Designing a minibinder for Protein yippee-like

The target is Protein yippee-like, from Mesangiospermae.

Target sequence: MGRLFVVNLEGQIYSCKFCRTHLALYEDIISKSFHSRHGKAYLFNKVVNVCLGKIEERLMMTGMHTVADIFCVGCGSMVGWKYETAHEKNQKYKEGKSVLERFKVLGPDESSHWGVSHEADAGGSEGDDV

Starting binder: PSPEELERKLEELARELAREVRRLVRESRGLTYKELKKKILKAFSEKIQAMKKLGEEYGMTEEVFEIVFEKAEEIARMVRRALERLERRYRRR

The predicted pose of the binder on its target:
Amino acid sequence: MGRLFVVNLEGQIYSCKFCRTHLALYEDIISKSFHSRHGKAYLFNKVVNVCLGKIEERLMMTGMHTVADIFCVGCGSMVGWKYETAHEKNQKYKEGKSVLERFKVLGPDESSHWGVSHEADAGGSEGDDV
Amino acid sequence: PSPEELERKLEELARELAREVRRLVRESRGLTYKELKKKILKAFSEKIQAMKKLGEEYGMTEEVFEIVFEKAEEIARMVRRALERLERRYRRR
């Protein structure tokens, strides 16, 4: 419980799988074609109720980026990453956008249910539109 | 086509990249760190494209994509670590 302010979203909500904190809206999906080492991931125009980790350089399939992992404010789970900069011109559309890993969240048409276990996650190569 | 055969071919591509990176470092006399980094990142990008093309030859199913992606992540980490070591060497100059 490190955060006192939680934004409540209205509409078709993606929420944290473990604690149900609202993270993003369906309408803010930019791309469903992203991937992490743990499965499918979605790029969102806006994500709320997350804390940023350390900003660091990561070499991705599409080149060098600076990114920060993002963590759910409700439970501390790592749920994805945020792009700060992209070195390649054709990748700059990602800047300021965030990725949520699909298996870390519940989508708008999924019934409420508890996650089965909290997984330790070392982060990973952040995916790419392939 | 078998996942094991794909993994072997991807591993060979990874080894080719490792050899190319070592060659670029050996032949880097007169280059700045930025110039060497650019050459290494270009080699990385070309190898990623080769891996993607190989995956396409196997049909690029979800399983094939995950295999390609996992190897691509591995070589990305290897190249990043190499660049970090090179940057430290250039800073001592």

Every structure and binding outcome here comes from prediction, and none has been measured.

Q: Would changing the binder's alanine 72 to phenylalanine be preferred over the starting design, our first template?

A: No, the template is predicted to bind better. Ala72, in helix 3, rests against the target's Met61. With phenylalanine there, no reliable pose emerges, so the ring may be too large for the space.

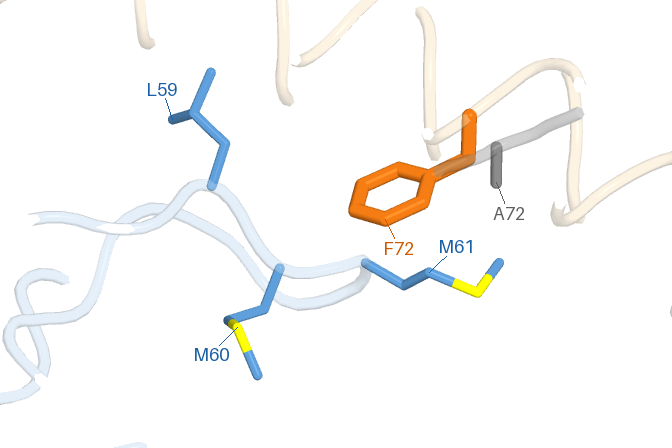
Alanine 72 to phenylalanine near the target's Leu59, Met60 and Met61, with the old side chain gray, the new one orange and target residues blue. Each close-up shows one of several predicted models, with close polar atoms joined by dashes; only those that persist from model to model count as bonds in the text.

Q: Does isoleucine 48 to valine undermine what the template already does well?

A: No, predicted binding keeps pace. Both side chains reach the target's Met61 from helix 2, so the extra carbon seems dispensable. A tie leaves the template unchanged.

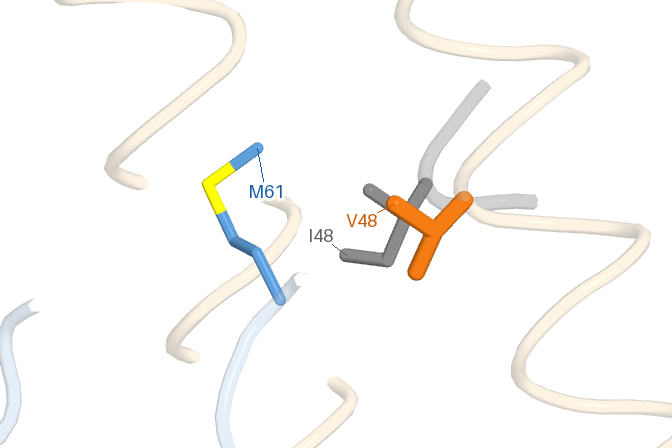
Isoleucine 48 to valine beside the target's Met61.

Q: A quick check on serine 45 to leucine: gain, loss or wash?

A: A predicted gain. Ser45, in helix 2, has no lasting contact with the target, whereas leucine lies against its Thr62 and Glu88. The larger, nonpolar side chain probably covers surface that serine cannot reach. This design becomes the template.

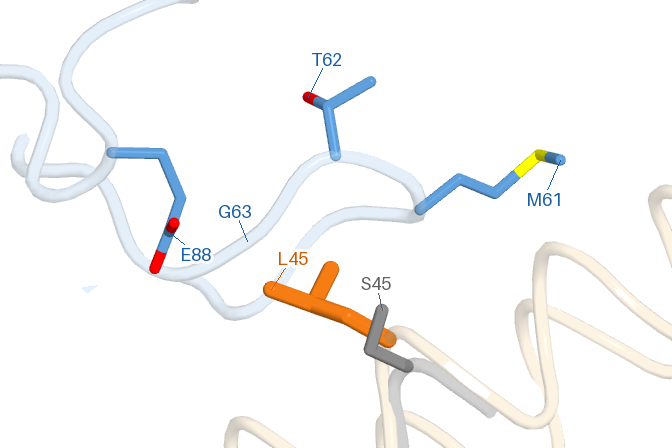
Serine 45 to leucine with the target's Met61, Thr62, Gly63 and Glu88.

Q: If phenylalanine 69 to leucine went into the binder, would the complex be more or less stable?

A: Much less stable, by prediction. Phe69, in helix 3, spans the target's His35, Ser36 and Met61, and leucine loses His35. The binder's Glu73 gains packing and a backbone hydrogen bond with the target's Arg37, but this does not compensate. The broad ring appears important for bridging these loops.

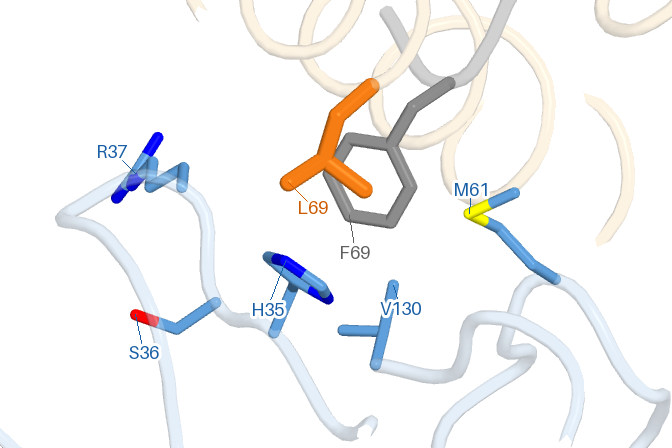
Phenylalanine 69 to leucine among the target's His35, Ser36, Arg37, Met61 and Val130.

Q: Does lysine 52 to methionine favor or disfavor binding?

A: Neither, in the model. Both residues lean on the target's Met61 from helix 2, which suggests that a long, flexible chain matters more here than a charge. Lysine stays.

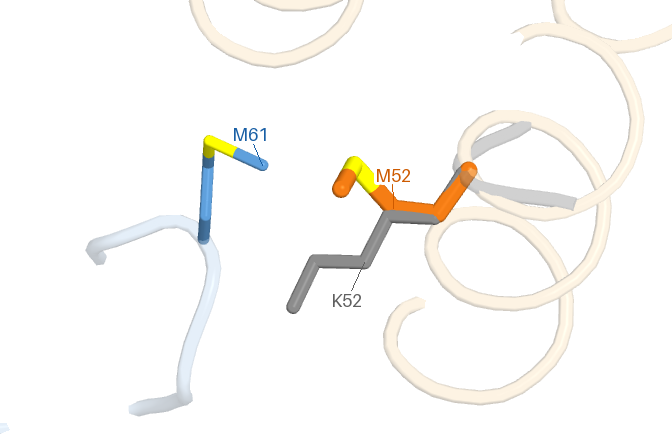
Lysine 52 to methionine beside the target's Met61.

Q: What's the likely effect of glutamate 70 to tyrosine?

A: Likely no real change. Neither side chain at this helix 3 position holds a contact with the target, and the template keeps glutamate.

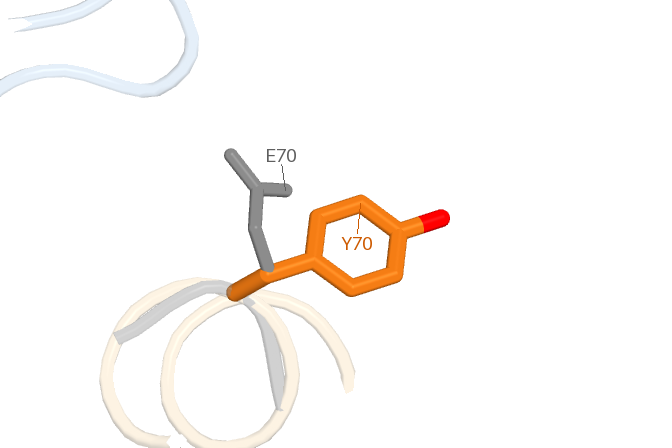
Glutamate 70 to tyrosine, with the old binder laid onto the new pose and no target residue near enough to draw.

Q: Would phenylalanine 44 to leucine be preferred over the template?

A: No, the template is predicted to bind far better. Phe44, in helix 2, covers the target's Leu59 and Met60, and the leucine design finds no dependable pose. Being nonpolar is apparently not enough on this strand without the ring's size or shape.

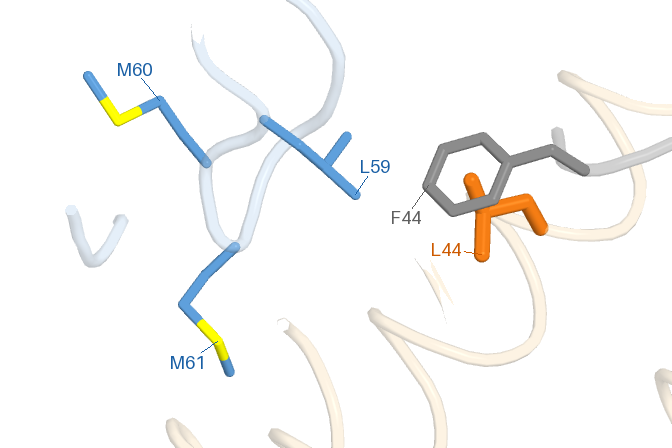
Phenylalanine 44 to leucine near the target's Leu59, Met60 and Met61.

Q: Does leucine 45 to lysine undermine the template?

A: Yes, it weakens predicted binding. Lysine forms a salt bridge with the target's Glu88 but gives up leucine's packing against Thr62 and Glu88. The binder's Phe44 also loses the target's Met60. An exposed ion pair competes with water and seems worth less here than nonpolar contact.

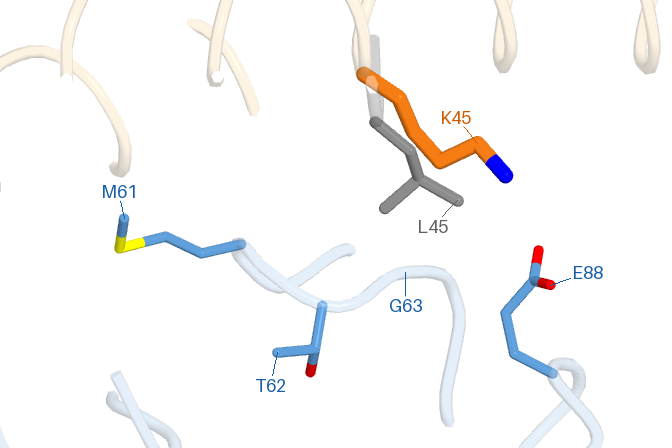
Leucine 45 to lysine with the target's Met61, Thr62, Gly63 and Glu88.

Q: Is glutamate 66 to methionine a gain, a loss or a wash?

A: A computed gain. Glu66, in helix 3, only grazes the target's His35. Methionine brushes both His35 and Ser36, and the binder's Phe65 picks up the target's Gly127. Such light contacts do not clearly explain the result. This design is the new template.

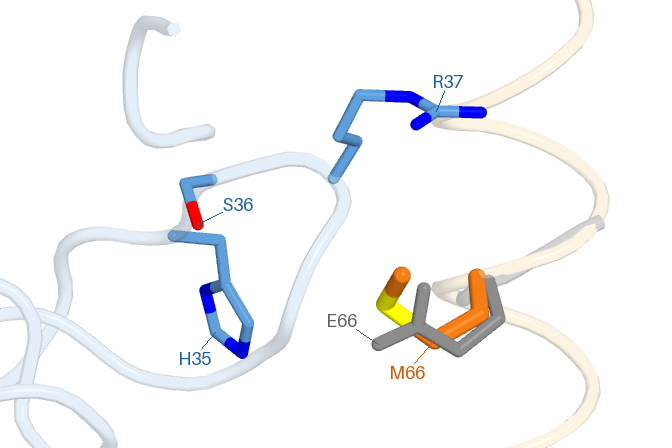
Glutamate 66 to methionine near the target's His35, Ser36 and Arg37, with the old binder laid onto the new pose.

Q: Would leucine 45 to asparagine make the complex more or less stable?

A: It is expected to be less stable. Asparagine holds neither Thr62 nor Glu88 on the target, and the binder's Phe65 loses the target's Gly127. Together with serine and lysine, this suggests that the site prefers a sizable nonpolar side chain.

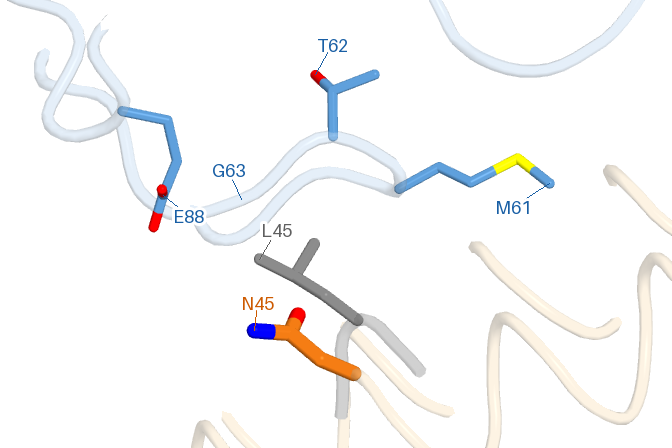
Leucine 45 to asparagine with the target's Met61, Thr62, Gly63 and Glu88.

Q: Does lysine 52 to histidine favor or disfavor binding?

A: It strongly disfavors predicted binding. Lysine lies along the target's Met61, while the histidine design has no trustworthy pose. Since methionine is tolerated, the trouble is probably the shorter, rigid ring rather than the lost charge.

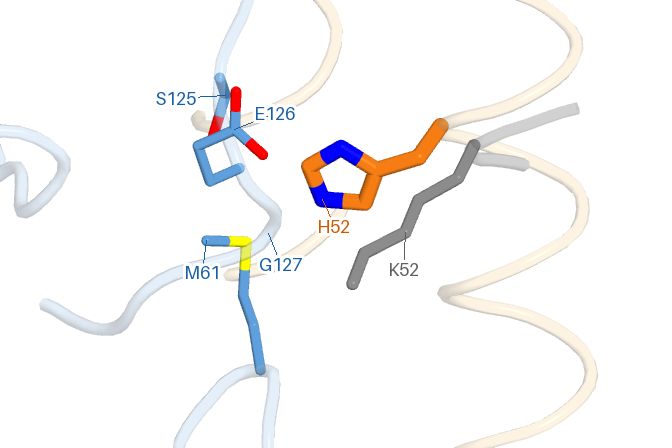
Lysine 52 to histidine near the target's Met61, Ser125, Glu126 and Gly127.

Q: What should we expect from arginine 80 to methionine?

A: Likely a gain in binding. Arg80, in helix 3, makes only glancing contact with the target's Glu57 and Leu59. Methionine settles against Leu59 and Met64, plausibly a better match for those oily strand residues. The change is carried into the template.

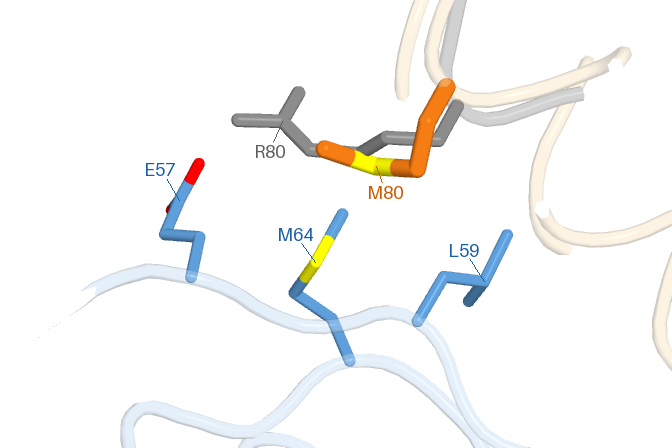
Arginine 80 to methionine with the target's Glu57, Leu59 and Met64.

Q: Would glutamate 70 to tyrosine be preferred over the present template?

A: Yes, it is predicted to bind better. Glutamate has no stable contact, but tyrosine now lies against the target's Arg37 and hydrogen bonds to its backbone. The gain comes despite the binder's Arg77 moving near that same positive residue. This change tied before Met66 and Met80 were present, so its value seems to depend on its surroundings. Tyr70 joins the template.

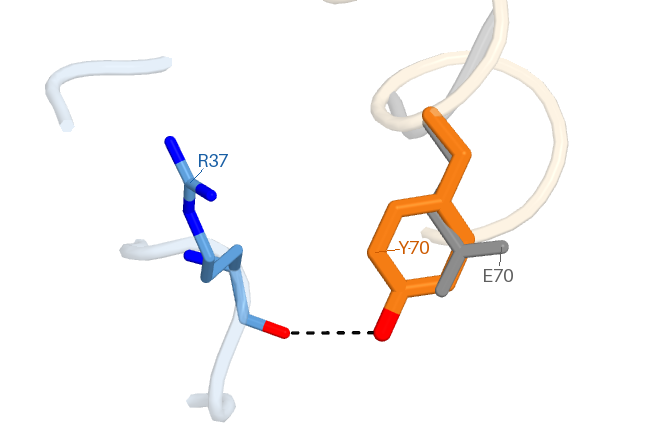
Glutamate 70 to tyrosine beside the target's Arg37.

Q: Does lysine 42 to arginine undermine the template?

A: No, modelled binding holds level. This helix 2 position makes no persistent target contact with either positive side chain. Lysine is kept.

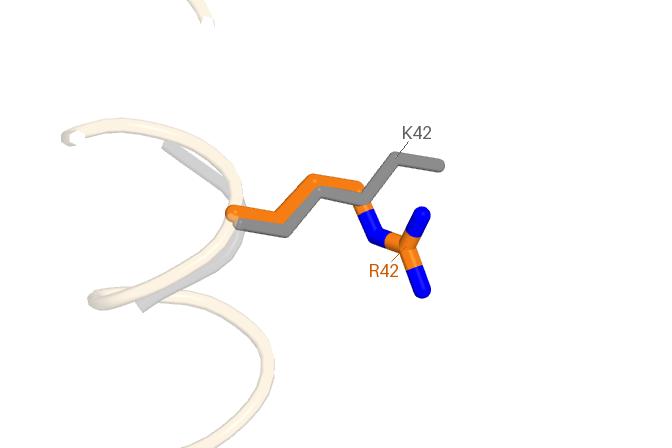
Lysine 42 to arginine, with no target residue close enough to show.

Q: Gain, loss or wash for methionine 80 to aspartate?

A: A predicted loss. Aspartate still touches the target's Leu59 and hydrogen bonds to its backbone, but no longer reaches Met64. Elsewhere, the binder's Arg77 leaves the target's Arg37 and also bonds to the Leu59 backbone, while Phe65 gains the target's Val130. The binder's Glu62 loses its hydrogen bond to His35, and Phe69 loses Arg37. With so much shifting the cause is uncertain, but both charged residues tried at position 80 trail methionine, suggesting a nonpolar preference.

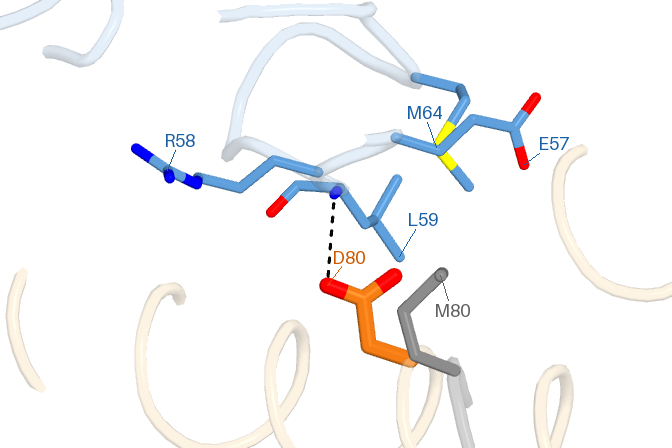
Methionine 80 to aspartate with the target's Glu57, Arg58, Leu59 and Met64.

Q: With glutamate 62 to phenylalanine, would the complex be more or less stable?

A: Less stable, as modelled. Glu62, in helix 3, hydrogen bonds to the target's His35 and rests against its Lys40. Phenylalanine keeps the Lys40 contact but cannot make that bond, and the binder's Phe69 loses the target's Arg37. This polar spot seems to want a polar partner.

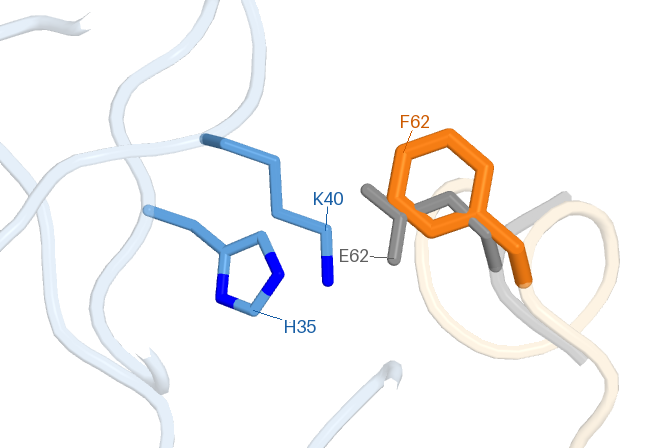
Glutamate 62 to phenylalanine with the target's His35 and Lys40.

Q: Does valine 79 to arginine favor or disfavor binding?

A: It heavily disfavors binding in the prediction. Val79, in helix 3, sits against the target's Leu59, and with arginine no convincing pose appears. A long, charged side chain probably fits poorly in this nonpolar patch.

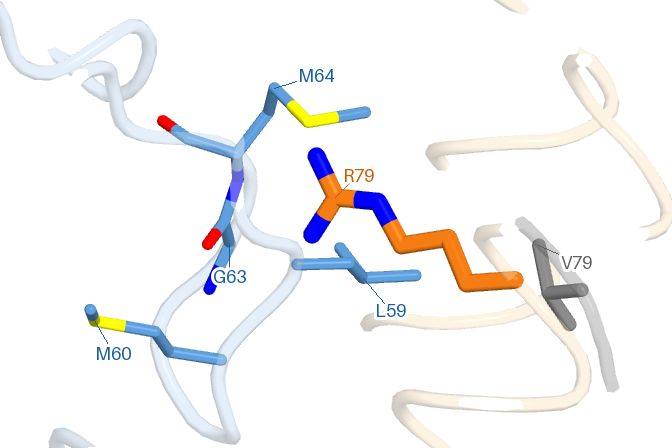
Valine 79 to arginine, laid onto the earlier design's pose near the target's Leu59, Met60, Gly63 and Met64.

The best design overall combines serine 45 to leucine, glutamate 66 to methionine, arginine 80 to methionine and glutamate 70 to tyrosine. It is predicted to bind far better than the start, with a confidently modelled interface.

Final binder: PSPEELERKLEELARELAREVRRLVRESRGLTYKELKKKILKAFLEKIQAMKKLGEEYGMTEEVFMIVFYKAEEIARMVMRALERLERRYRRR

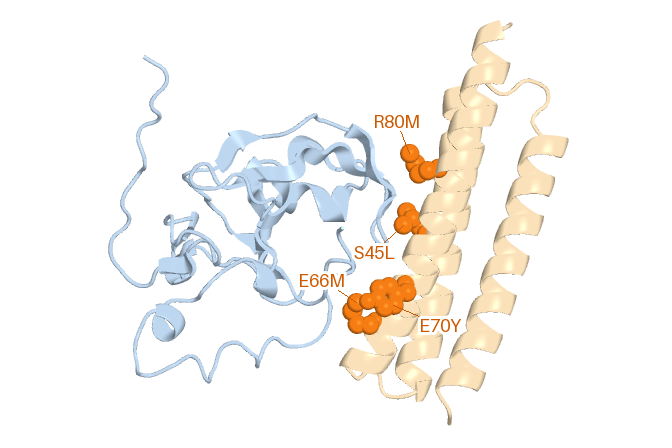
The final complex, with the target pale blue, the binder pale orange and side chains that differ from the start as orange spheres.

The predictions favor nonpolar cover for the target's Leu59, Met60, Met61 and Met64. On the binder, that means an aromatic ring at 44, a compact residue at 79 and methionine at 80, supported by Leu41 and Ala76. Around the target's Met61, they favor a small residue at binder position 72, isoleucine or valine at 48, and flexible lysine or methionine at 52. Leucine at 45 extends the contact to the target's Thr62 and Glu88.

Along the target's loop from His35 to Lys40, they favor the binder's Phe69 ring, methionine at 66, and hydrogen bonds from Glu62 and, in this setting, Tyr70. The final model also has salt bridges from the binder's Lys37 and Glu73 to the target's Glu57 and Arg37, respectively, though neither binder position is varied here.

The predictions argue against shrinking the rings at binder positions 44 and 69, adding rings at 52, 62 or 72, and placing polar or charged residues at 45, 79 or 80, even when they bring a new salt bridge or hydrogen bond.